# Fitting a nanobody to an archaeal cyclophilin-like protein

A surface that mixes aromatic rings with charged groups poses a chemical problem: a binder must cover the rings without stranding polar atoms away from water. The target here, an archaeal cyclophilin TM1367-like domain-containing protein, presented such a surface to a nanobody. Every structure and binding outcome below was computed rather than measured.

Target sequence: MMKIKIKVKDFEVEGELYEDVAPKTVSAIAKALPIKGIVNRWGDEIYFETDVVVDEEENSKKFVELGDITYWIPGRAICIFFGKTPISDDKIRPASAVNVIGKVKDWEKFKDVWDGKQLKYLKNDIFSNFYLND

Starting nanobody: DVQLVESGGGLVQAGGSLGLSCAASGTIYSRSRMGWYRQAPGKQREMVATSFSGRISIYADSAKGRFTISRDNAKNTVYLQMNSLKPEDTAVYYCNYYYSSSDSGNLAYWGQGTQVTVSS

Numbering runs sequentially along each chain, not by an antibody scheme. Each mutant was built from the best design so far, called the baseline.

## 1. R55Y

In the binder's CDR2, R55 formed a salt bridge with target E49. The predicted effect of R55Y was to weaken binding. Tyrosine only grazed E49, and the lost charge pair was the likely cost.

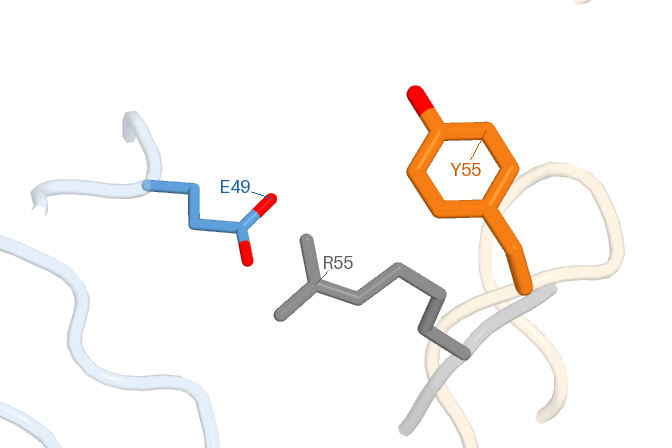
R55Y beside target E49, with the old side chain gray, the new one orange and target residues blue. These views use one predicted model apiece and draw its polar contacts as dashes; the description keeps to bonds found in a majority of the models.

## 2. R33Y

R33 in CDR1 lay against target W42, hydrogen-bonded to the R41 backbone and paired with D115. Against the baseline, R33Y likely lost heavily on binding. No reliable pose emerged; perhaps the rigid ring could not fit where flexible arginine had.

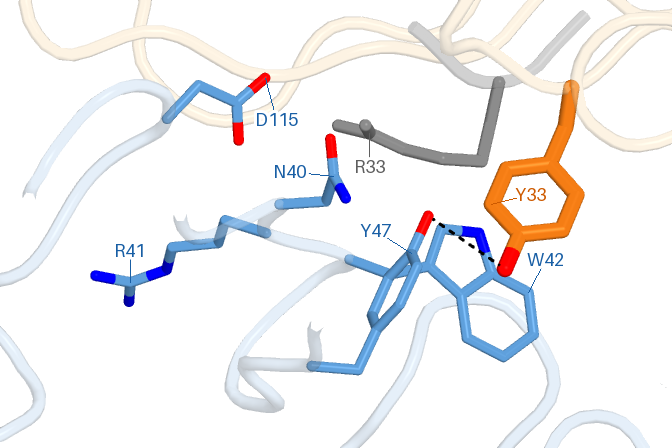
R33Y with target N40, R41, W42, Y47 and D115.

## 3. F52Y

F52 in CDR2 nestled among target W42, Y47, W72 and A95. With F52Y, the complex was predicted to be much less stable. Its placement became uncertain, suggesting that this largely nonpolar pocket had no room or partner for a hydroxyl.

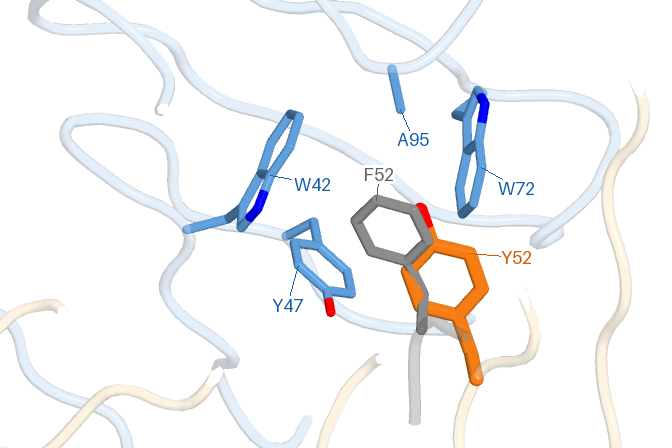
F52Y among target W42, Y47, W72 and A95.

## 4. R31L + Y99N + N106L

R31 in CDR1 touched target I38. In CDR3, Y99 brushed target D115, and N106 hydrogen-bonded to the G43 backbone. Next to the baseline, this mutant was predicted to bind far worse. Without a dependable pose, no single mutation could be blamed.

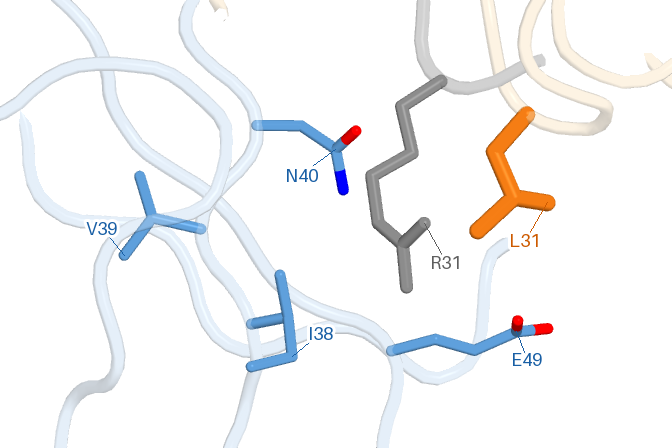
R31L with target I38, V39, N40 and E49.

## 5. R31S + F52M + Y98I

Binder R31 contacted target I38, F52 occupied the aromatic pocket, and Y98 in CDR3 rested on target W42 and P86. The mutant's predicted affinity trailed the baseline's by a wide margin. No convincing complex formed, possibly because two rings flanking target W42 were removed at once.

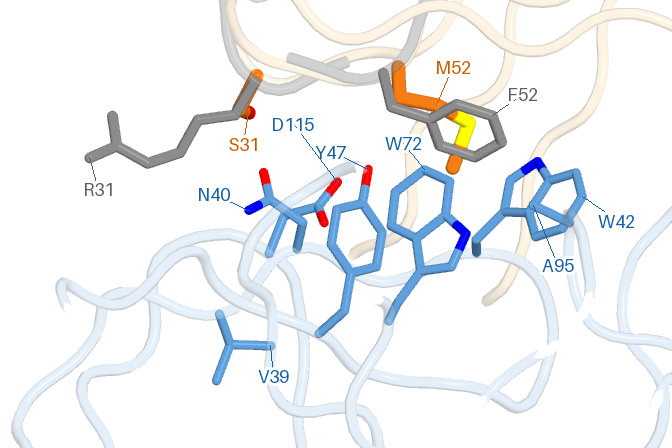
F52M and R31S with target V39, N40, W42, Y47, W72, A95 and D115.

## 6. R33V

Binder R33 touched target W42 and made polar bonds to R41 and D115. What R33V did to predicted binding was strengthen it, and the mutant became the baseline.

Valine kept only the W42 contact. Elsewhere, framework Y37 reached target I87 and binder S53 hydrogen-bonded to target Y47, although binder S100 lost backbone hydrogen bonds with target D115. Given the tyrosine result, a compact nonpolar group probably let the surfaces settle together, outweighing the salt bridge.

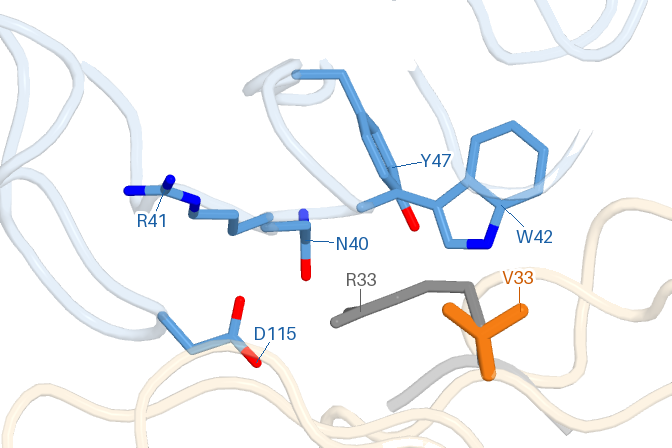
R33V with target N40, R41, W42, Y47 and D115.

## 7. R55L + S100L + S101L

Binder R55 paired with target E49. In CDR3, S100 lay against target R41 and W114, while S101 skimmed W114. This mutant likely lost to the baseline by a large margin on binding.

The pose shifted. L55 touched E49 without balancing its charge, L100 kept W114 but left R41, and L101 found no lasting partner. Leucines apparently suited these polar surroundings poorly as a group.

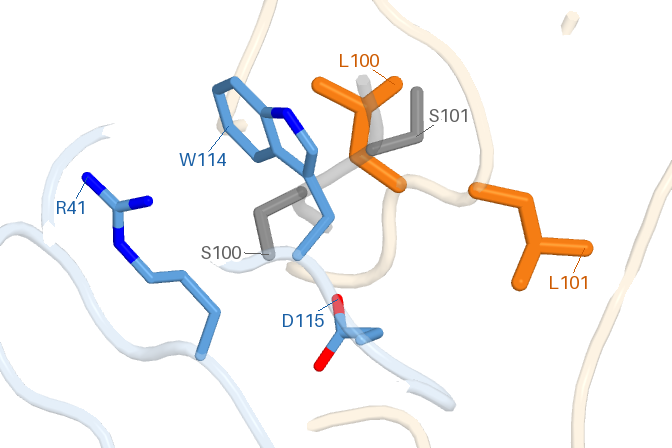
S100L and S101L with target R41, W114 and D115.

## 8. G54E + I58V + S101T

In CDR2, G54 had no steady partner, whereas I58 contacted target W72, P74, A95 and S96. Binder S101 grazed target W114. With these mutations, the modelled complex was about as stable as before, and the baseline stayed.

E54 and T101 added no contacts, while the shorter V58 kept only W72 and A95. The contacts did not explain why that loss went unpenalized.

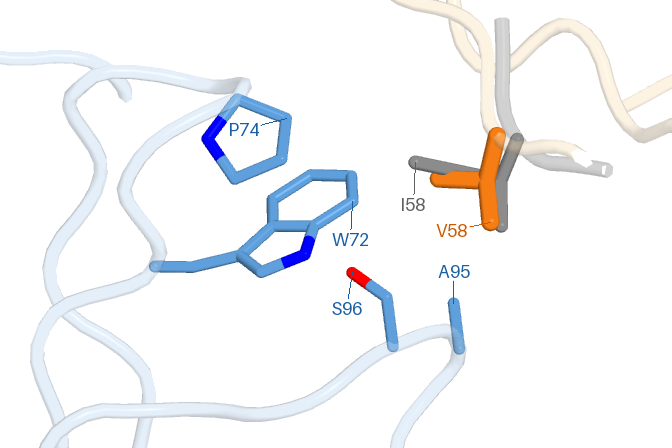
I58V with target W72, P74, A95 and S96.

## 9. S101T + S102E + A108S

In CDR3, S101 brushed target W114, S102 rested on it, and A108 made no regular target contact. Next to the baseline, this mutant was predicted to bind better, and all three mutations were carried forward.

E102 kept the W114 contact and added a salt bridge to target K117; T101 and S108 gained nothing. The charge pair was a plausible cause, but was never tested alone.

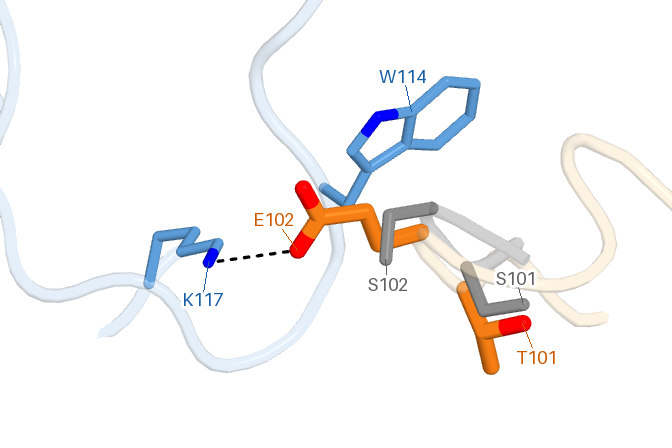
S102E and S101T with target W114 and K117.

## 10. S53N

S53 in CDR2 hydrogen-bonded to target Y47. The predicted affinity with S53N roughly equaled the baseline's, so serine stayed. Asparagine bonded to both target N40 and Y47, but the extra bond may merely have repaid the cost of removing its amide from water.

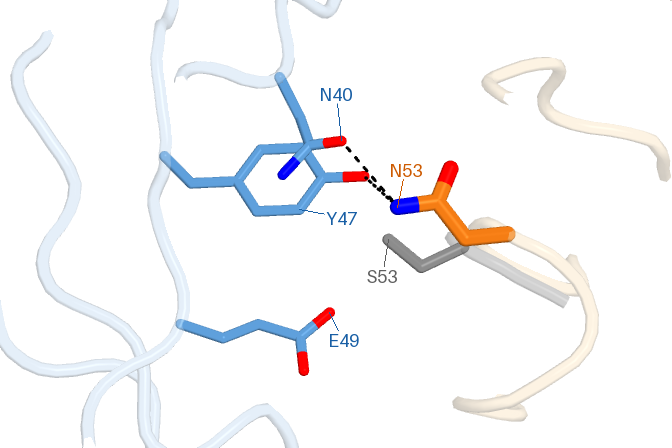
S53N with target N40, Y47 and E49.

## 11. Y98G

Binder Y98 covered target W42 and P86 and hydrogen-bonded to the G43 backbone. Y98G was predicted to weaken binding. Glycine retained none of these interactions, and contacts gained elsewhere apparently could not replace the ring and its hydroxyl.

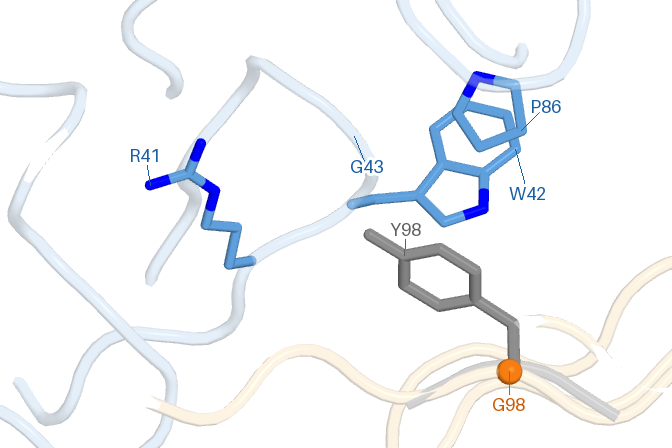
Y98G with target R41, W42, G43 and P86.

## 12. I58L

Binder I58 sat against target W72, P74, A95 and S96. Against the baseline, I58L likely lost on binding. Leucine reached the same four residues, but binder I56 lost target P74 and framework M47 lost target I87. Moving the side-chain branch may have disturbed the neighboring packing.

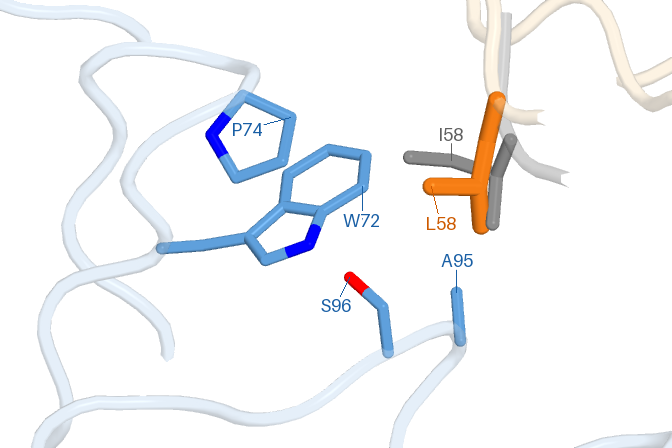
I58L with target W72, P74, A95 and S96.

## 13. Y29R

Y29 in CDR1 made only glancing contact with target D115. With Y29R, the complex was predicted to be more stable, and this became the baseline.

R29 had no persistent target partner, so the benefit was presumably indirect. Binder R31 gained target I38 while losing a bond to the V39 backbone, binder S53 bonded to target N40, and binder S100 regained target W114.

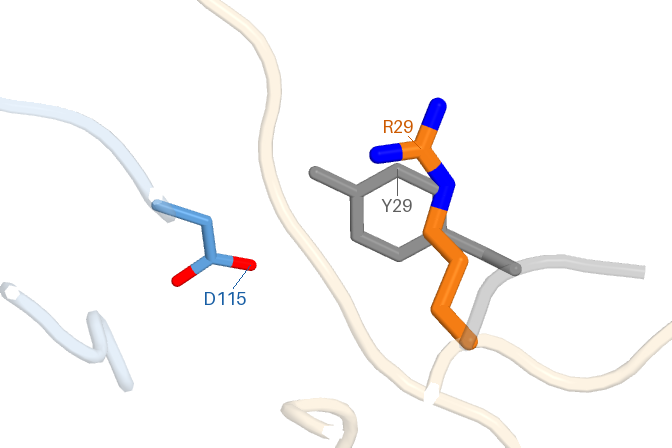
Y29R with target D115.

## 14. F52V + T101N + E102R

Binder F52 filled the aromatic pocket, T101 skimmed target W114, and E102 lay against that ring. Next to the baseline, this mutant was predicted to bind much worse.

V52 lost target W42 and A95, N101 still only brushed W114, and R102 brought positive charge close to target K117. An underfilled pocket and charge repulsion could both have contributed.

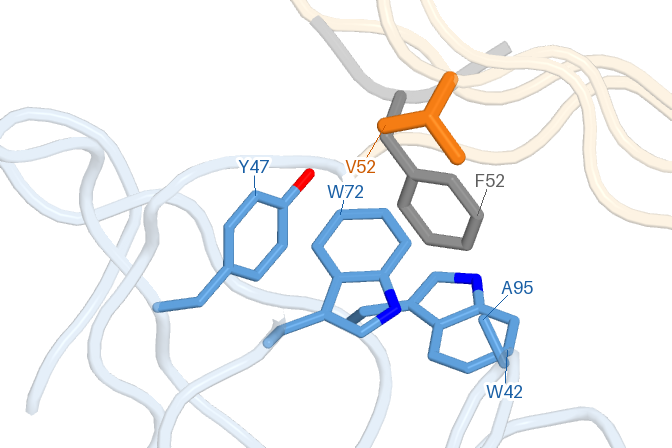
F52V with target W42, Y47, W72 and A95.

## 15. I58V

Binder I58 still contacted target W72, P74, A95 and S96. With I58V alone, predicted affinity trailed the baseline's. Valine again gave up P74 and S96, suggesting that isoleucine's extra carbon mattered. In mutant 8, the companion mutations or the different baseline may have masked this cost.

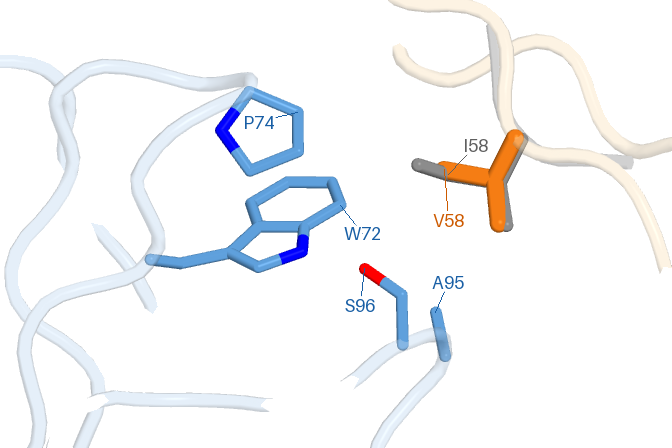
I58V with target W72, P74, A95 and S96.

## 16. R31K

Binder R31 now lay against target I38 and D115 and hydrogen-bonded to N40. The computed effect of R31K was weaker binding. Lysine barely reached those residues, and binder S53 lost both hydrogen bonds to the target. Arginine's broad guanidinium group evidently offered more than charge.

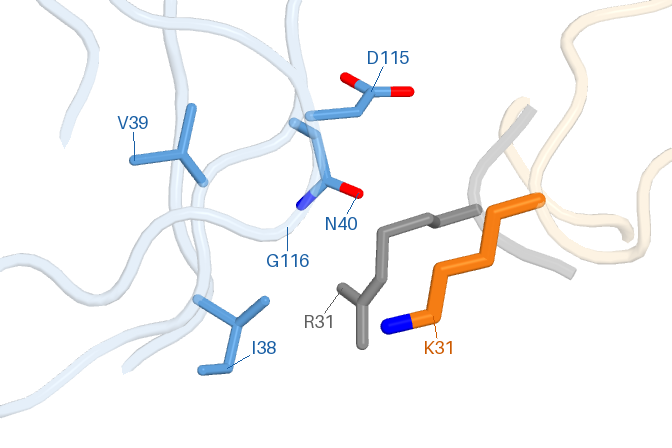
R31K with target I38, V39, N40, D115 and G116.

## What the target wants from a binder

The best design was mutant 13, carrying Y29R + R33V + S101T + S102E + A108S. Its interface was confidently modelled, and it was predicted to bind far better than the start.

Final nanobody: DVQLVESGGGLVQAGGSLGLSCAASGTIRSRSVMGWYRQAPGKQREMVATSFSGRISIYADSAKGRFTISRDNAKNTVYLQMNSLKPEDTAVYYCNYYYSTEDSGNLSYWGQGTQVTVSS

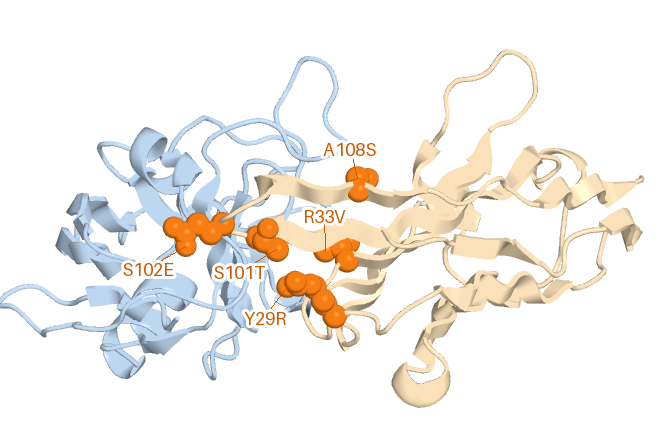
The final complex, with the target pale blue, the binder pale orange and side chains that differ from the start as orange spheres.

The predictions favor a closely fitted nonpolar core. Binder F52 belongs in the target's aromatic pocket, with compact V33 and aromatic Y98 against target W42. Binder I56 and I58 cover target W72 and P74, while framework Y37 and M47 meet target I87.

Around that core, they favor matched polar groups: binder R55 opposite target E49, R31 and S53 bonding to target N40, and small S100 bonding to target D115. Binder E102 against target W114 and R29 away from direct contact were also retained, though their roles were less certain.

They disfavor tyrosine at binder positions 33, 52 or 55, glycine at 98, and even the conservative swaps R31K, I58L and I58V. Positive charge near target K117 is also suspect, although it was tested only in combination.